Engineer: A lysine sits beside a glutamate in an exposed loop of the target, a Uma2 family endonuclease from a Verrucomicrobiota bacterium.

Target sequence: METTIAVEQTEPEVRLRKFTIAEYYKMAEAGILAWKERVELLDGHILQMTPIGDRHENILDTLIGIFGDQRKSRYAIRANGPIRIPDFSEPQPDLTLYRRGVRTHPTPKDIHLVIEVSETTLRYDSGRKKTVYERGGIREYWIIDVKQKTIIVHRLEDDRYRVTTHKGEAISPHDFPDVAVNLNNLF

Starting nanobody: QVQLQESGGGLVQTGGSLRLSCKASGRTSGIRFMAWSRQAPGKQREFVASISVDDGSTYYSGSVKGRFTVSRDNAKETVYLQMNDLKPEDSAVYYCAALVLVRVEGVNIFPLYWGRGTQVTVSS

A model of the two together, with the target as the first chain:
Amino acid sequence: METTIAVEQTEPEVRLRKFTIAEYYKMAEAGILAWKERVELLDGHILQMTPIGDRHENILDTLIGIFGDQRKSRYAIRANGPIRIPDFSEPQPDLTLYRRGVRTHPTPKDIHLVIEVSETTLRYDSGRKKTVYERGGIREYWIIDVKQKTIIVHRLEDDRYRVTTHKGEAISPHDFPDVAVNLNNLF
Amino acid sequence: QVQLQESGGGLVQTGGSLRLSCKASGRTSGIRFMAWSRQAPGKQREFVASISVDDGSTYYSGSVKGRFTVSRDNAKETVYLQMNDLKPEDSAVYYCAALVLVRVEGVNIFPLYWGRGTQVTVSS
């Protein structure tokens, strides 16, 4: 079940092949990815990261505070940093909660929760990114839908996400039921 | 889509020089980097040199630094590889590549396009 990102192309052969993480880093070492645009690797494709607006930043700051204040030394927090999903993905989620002591980019076994704050990118976050996280074994994935003021919660069961949508209530990550995110205070 | 056509390969003696060209055609306005790689029989394809379209910055592998020069003619959408002081170990198929910005449904991606290659053979 192959999902291919839609691109303008006329030649299907080898022109749009997937990059491995190793190939991605070789391009970076060669300076090929060193220009001013921020990029990430998702399912073998190099993508430009979307510019960030004020509402996005405010929600992210609030989430960092909520998870930081309640962590009780149980997890590390990474904002806007890479996670590694071998062999073809190294996305940069808005927020990642992962086990302490990881010395490399976190992999799915290290990760408790990935959060994407979606202001203009909901189709991408709920489509292709969801598929990559699901197949890669990310146990819990939240999409913060800024426009609808909802949180779409994805929890992995039998290699598939069970999806619920929440509005106007408090929710917690599965792994940390005492860590409450009150949606009324988030938007 | 971008098509890349290499030219200028051939047979040359050790110590000689050769200039490769790579012409880009199609939707070239999105090209952000152009690069040269090479592959000798039985070896993995290796990076040789690259040039940024935005600011002209160049990068070289250690094995060719000081002997090879990459350059670009913006008006012709052509990148060149000037290869001097050639050695038998430089014998390979040389491939041109372009990293291209393409916008799809509000998301920018950077596919990599390859040419078909041109053979360089350096005789002793």

What can we say about this pair?

Analyst: Every structure and binding effect here is computed, not measured. Numbering is sequential along each chain, with no antibody scheme. The starting nanobody has no reliable pose. Each variant builds on the best design so far, the template, and is compared with it.

Engineer: Any binding penalty from L99W with L112Y, both in CDR3?

Analyst: Yes, a predicted penalty. Two leucines become bulkier aromatics, but neither design docks convincingly, so the comparison is uncertain and no contact explains it.

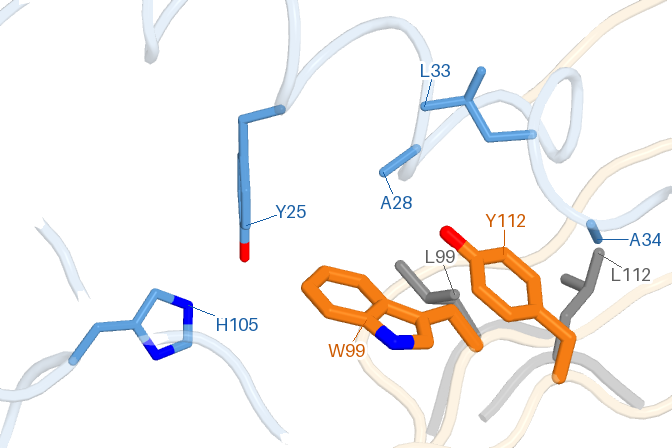
L99W and L112Y near target Y25, A28 and L33, with the old binder laid onto the new pose, old side chains gray, new ones orange and target residues blue. The close-ups each come from a single predicted structure, whose polar contacts are dashed; the discussion ignores those that don't recur across predictions.

Engineer: Is binding enhanced by the F110V and L112Y variant?

Analyst: No, diminished in the prediction. CDR3 trades one ring for a small branched side chain and gains another ring nearby. Without a trustworthy pose, I can't assign the loss to either.

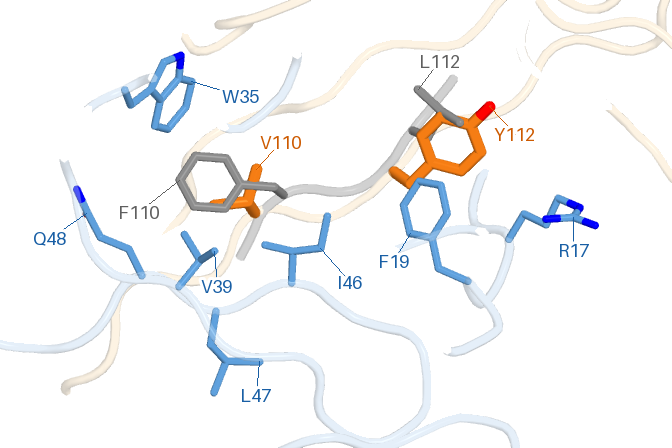
F110V and L112Y near target F19, V39, I46 and Q48.

Engineer: Can I order Y59L, in CDR2, without worrying about losing binding?

Analyst: No, predicted binding drops. Leucine gives up both ring and hydroxyl, though the placement is too uncertain to say whether either touches the target.

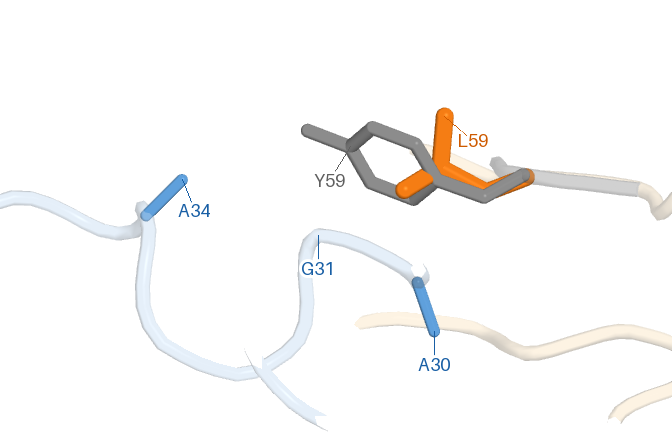
Y59L near target A30, G31 and A34.

Engineer: Assume F33V and F110W are introduced. Is binding predicted to drop?

Analyst: Yes, it is. A CDR1 side chain shrinks and a CDR3 one grows, and there is still no dependable interface to interpret. The starting sequence remains the template.

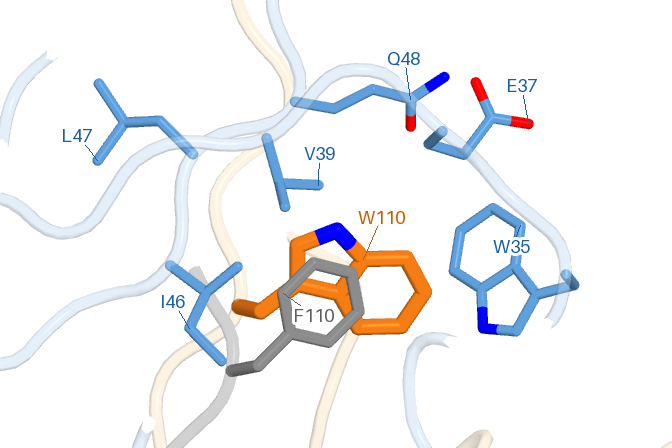
F110W near target E37, V39, I46 and Q48.

Engineer: Any binding penalty from F33W with P111D?

Analyst: None; it's a large predicted bonus, and this becomes the template. A credible pose appears. Binder W33 lies against the target loop at I32, L33 and E37 and hydrogen-bonds to the backbone of G31. Tryptophan offers a broader face than phenylalanine, plus an NH donor. Binder D111 makes no lasting contact, but losing proline could reshape CDR3, so the credit can't be divided.

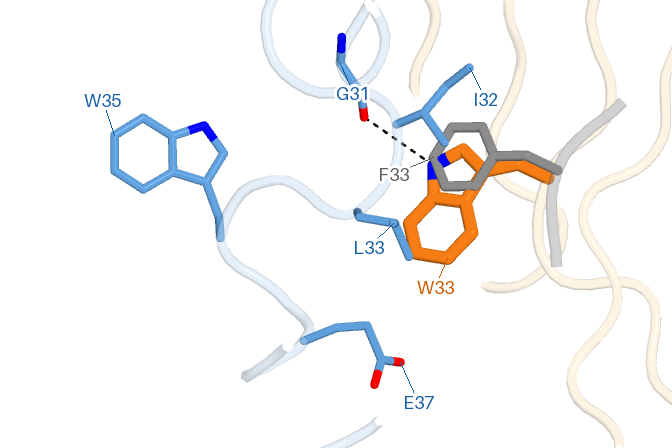
F33W beside target G31, I32, L33 and E37.

Engineer: Is binding enhanced by the V104F variant?

Analyst: Yes, enhanced in the model, and we keep it. The CDR3 valine has no stable contact, whereas phenylalanine reaches target L16. Binder V107 also gains contact with target L47, and binder I109 with target H45. The larger hydrophobic group may help seat the whole loop.

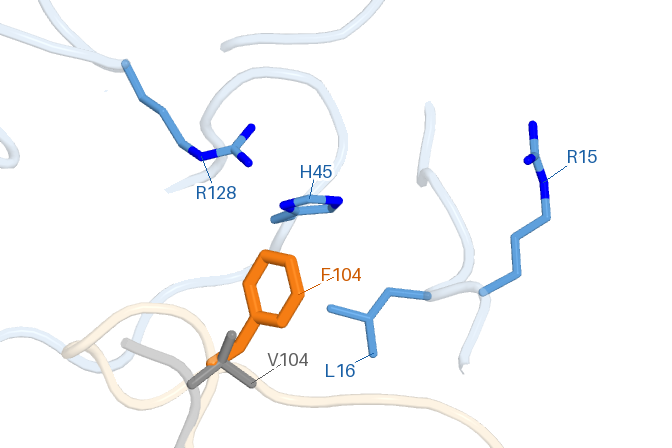
V104F near target R15, L16 and H45.

Engineer: Can I order F110T without risking binding?

Analyst: No, predicted binding falls sharply. Binder F110 nestles among target L33, E37, V39, I46 and Q48, and its backbone hydrogen-bonds to that of I46. With threonine, no reliable pose remains. This single edit suggests that a small polar side chain cannot fill the partly hydrophobic pocket.

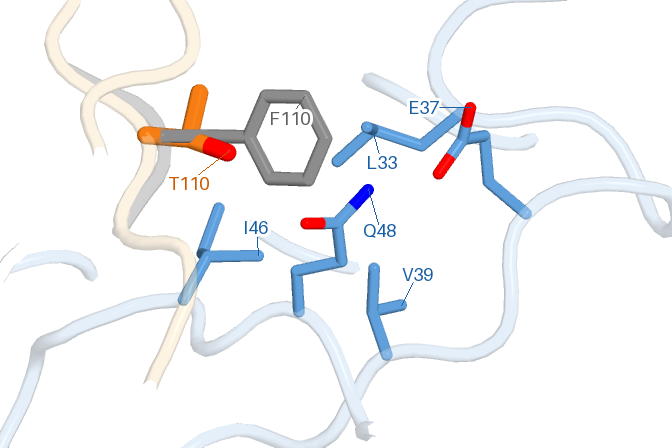
F110T by target L33, V39, I46 and Q48, with the variant laid onto the earlier pose.

Engineer: Assume W33F and D111E go in. Is binding predicted to drop?

Analyst: Yes, steeply. Phenylalanine keeps target I32 and L33 but loses tryptophan's contact with E37. Either acid at binder position 111 touches target L16, while binder I109 leaves target H45. The smaller ring is a plausible cause, though it isn't isolated.

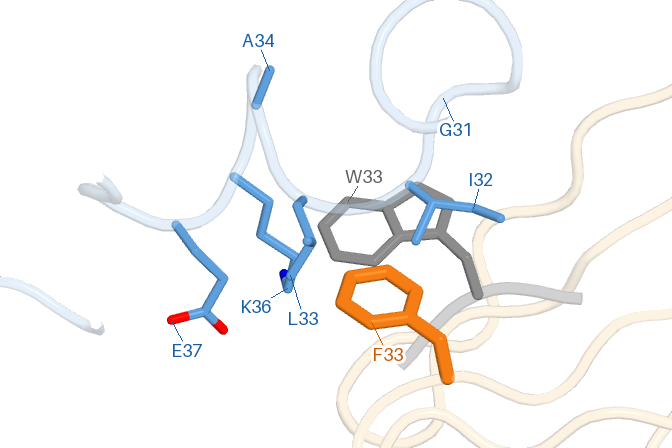
W33F beside target I32, L33 and E37.

Engineer: Any binding penalty from W33F with F104E?

Analyst: Yes, a heavy predicted penalty, and the pose becomes unreliable. The tryptophan covering target I32, L33 and E37 shrinks, while a charge replaces the ring against target L16. Both changes remove hydrophobic surface, and either could be responsible.

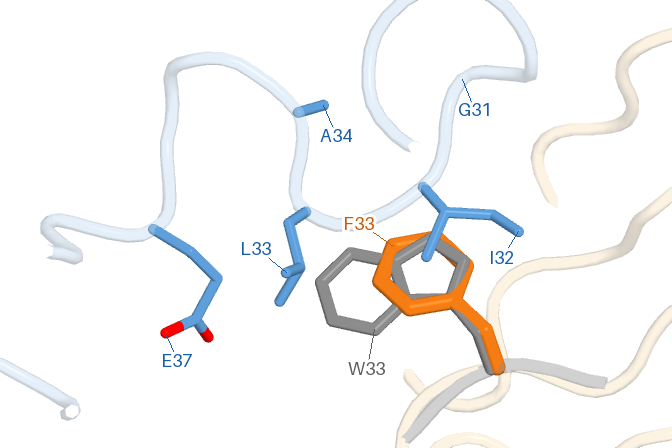
W33F by target I32, L33 and E37, with the variant laid onto the earlier pose.

Engineer: Is binding enhanced by the L99P and E105D variant?

Analyst: No, greatly diminished in the model. Binder L99 rests on target M27 and L33, while proline only grazes I32. The shorter acid at binder position 105 swaps a salt bridge with target R128 for one with R123. The binder shifts: its F47 gains target I32, but its W33 loses E37 and its S50 loses A30 and I32. Proline may distort the base of CDR3, though the acid could contribute.

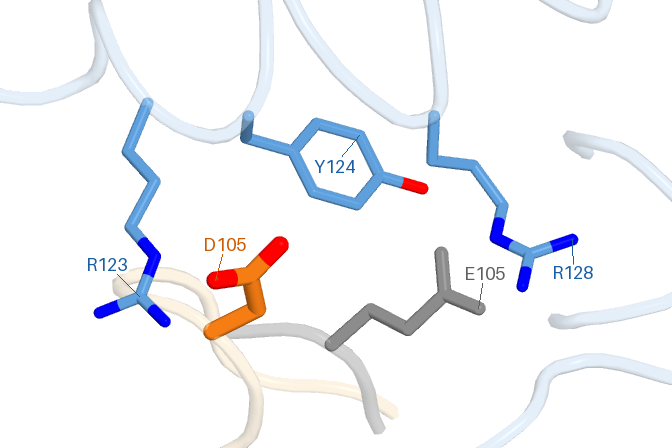
E105D near target R123, Y124 and R128.

Engineer: Can I order S57D with Y59F and expect to keep binding?

Analyst: Yes, predicted binding improves, and both CDR2 edits join the template. Serine has no steady partner, whereas aspartate lies against target K36 and forms a salt bridge. Binder F59 still covers target A30 and G31, giving up tyrosine's contact and backbone hydrogen bond with E29. Binder I109 also loses target H45. The new charge pair probably outweighs those losses, but the edits come together.

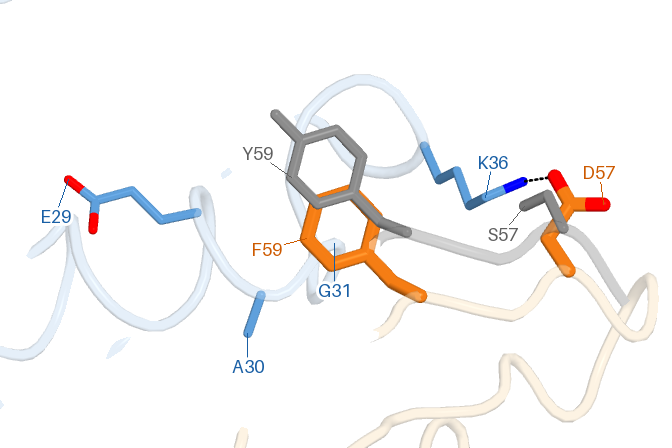
S57D and Y59F beside target E29, A30, G31 and K36.

Engineer: Assume R103P and F110L are introduced. Is binding predicted to drop?

Analyst: Yes, by a lot. Neither residue at binder position 103 holds the target. Binder L110 keeps its contact and backbone bond with target I46 but loses the rest of the pocket. The pose moves, adding contacts with target I32 and H45 but costing binder S50 its hold and binder W33 its reach to K36. Hydrophobicity alone seems insufficient at 110, although proline may also bend the loop.

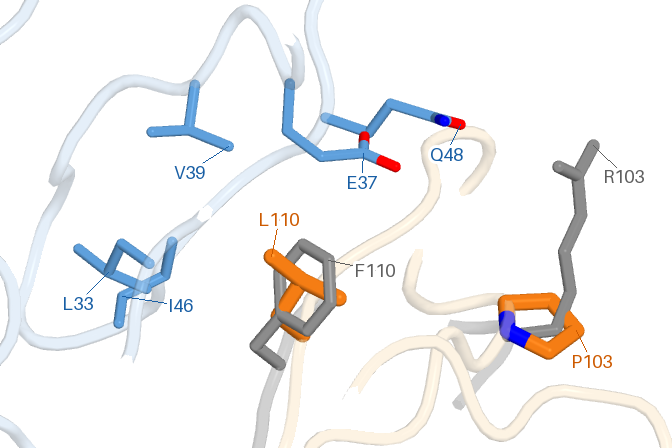
F110L and R103P, with target L33, V39, I46 and Q48.

Engineer: Any binding penalty from W33F with F59Y?

Analyst: Yes, a large one is predicted. Either ring at binder position 59 covers target A30 and G31. At 33, phenylalanine retains target I32 and L33 but loses K36, E37 and the hydrogen bond to G31. Every variant reverting this tryptophan fares badly, which implicates it, although each carries a second edit.

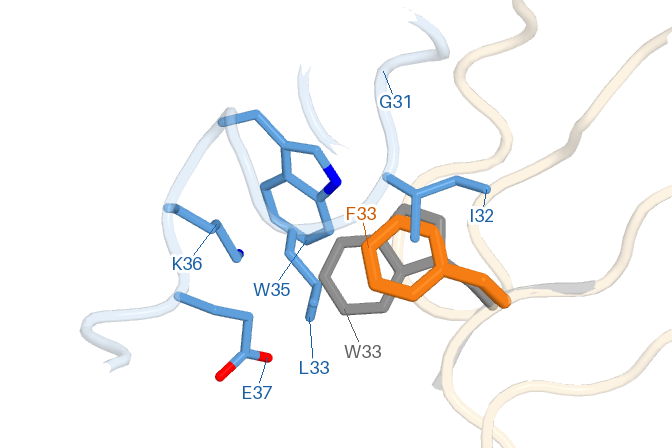
W33F beside target G31, I32, L33, K36 and E37.

Engineer: Is binding enhanced by the Y113D variant?

Analyst: No, essentially unaltered in the prediction, so the template stays. Neither side chain at this end of CDR3 engages the target steadily, which may be why such a drastic swap is tolerated.

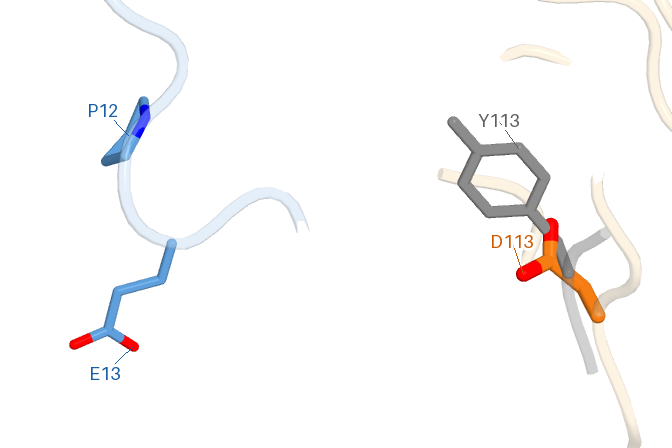
Y113D near target P12 and E13.

Engineer: Can I order L101I without worrying about losing binding?

Analyst: Yes, predicted binding holds steady. Both isomers lean on target Q48, so the branching appears to matter little. Binder F104 picks up target H45 without a clear benefit, and the template keeps leucine.

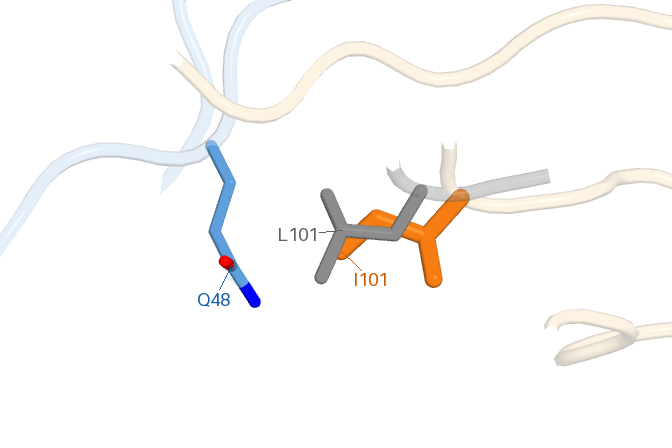
L101I beside target Q48.

Engineer: Assume D55P and Y113L go in. Is binding predicted to drop?

Analyst: Yes, severely. Proline removes binder D55's salt bridge with target K36, and binder D57 and W33 lose that lysine too. Binder I109 regains target H45. Position 113 still makes no stable contact and tolerates aspartate, so the likelier cause is lost charge or altered shape in CDR2.

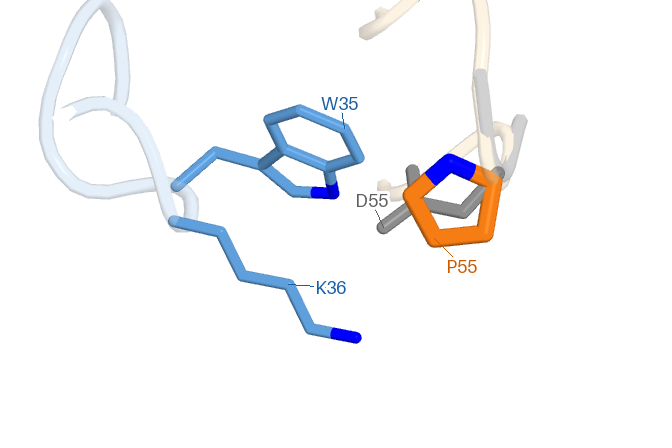
D55P near target W35 and K36.

Engineer: Any binding penalty from I109L with F110K?

Analyst: Yes, a large predicted penalty, with no credible pose left. In the template, binder I109 lies on target I46 and L47, and binder F110 fills the adjacent pocket. Placing a charged lysine against target L33, V39 and I46 is probably costly, though I109L may add to the damage.

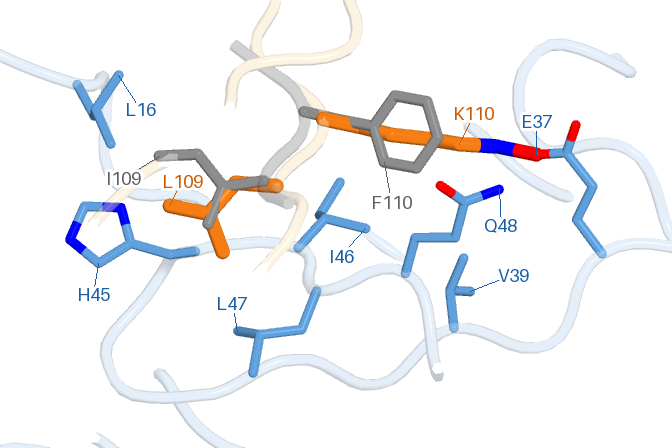
I109L and F110K near target V39, I46, L47 and Q48.

Engineer: Is binding enhanced by the S52I variant?

Analyst: No, diminished in the model. The CDR2 serine only brushes target K36, while isoleucine presses on target W35 and the pose shifts. CDR3 gains contacts with target I32, H45 and Y124, but binder W33 loses L33, K36 and E37. The added bulk seems to displace a more valuable interaction.

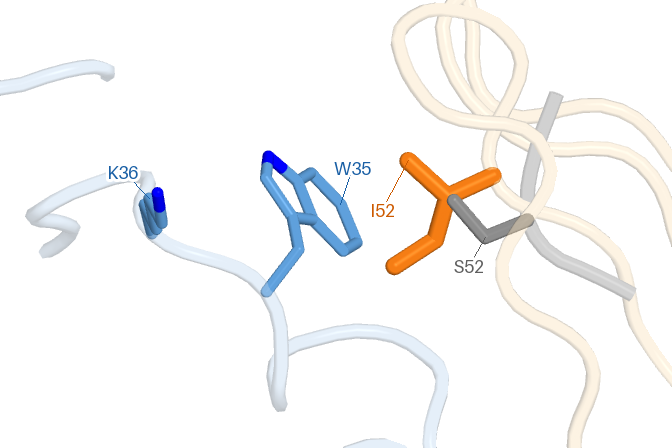
S52I near target W35 and K36.

Engineer: Which design is best overall?

Analyst: The template carrying F33W, S57D, Y59F, V104F and P111D. It has a confident modelled interface and is predicted to bind far better than the start.

Final nanobody: QVQLQESGGGLVQTGGSLRLSCKASGRTSGIRWMAWSRQAPGKQREFVASISVDDGDTFYSGSVKGRFTVSRDNAKETVYLQMNDLKPEDSAVYYCAALVLVRFEGVNIFDLYWGRGTQVTVSS

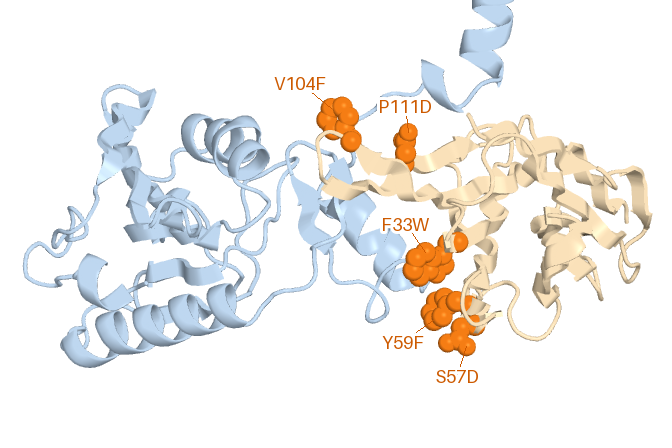
The final complex, with the target pale blue, the binder pale orange and side chains that differ from the start as orange spheres.

Engineer: What does this target want from a binder?

Analyst: The predictions favor two aromatic anchors: tryptophan at binder position 33, spanning the target loop from G31 to E37, and phenylalanine at 110, in the pocket around target L33, V39 and I46. Binder N108 and F110 make backbone hydrogen bonds to the target strand at Q48 and I46, with binder I109 packed alongside.

They also favor acids at binder positions 55 and 57, facing target K36, a ring at 59 over target A30 and G31, and a small residue at 52. Binder S50 adds a hydrogen bond to target A30, and binder L99 covers target L33. Phenylalanine beats valine at 104, though its contact with target L16 isn't consistent. Position 101 accepts isoleucine, and 113 accepts aspartate. Binder D54 sits near the like charge of target E37, a possible repulsion left untested.

The predictions argue against shrinking either anchor, putting charge in the pocket or crowding position 52. Prolines at 55, 99 and 103 also look risky, although each comes with another edit.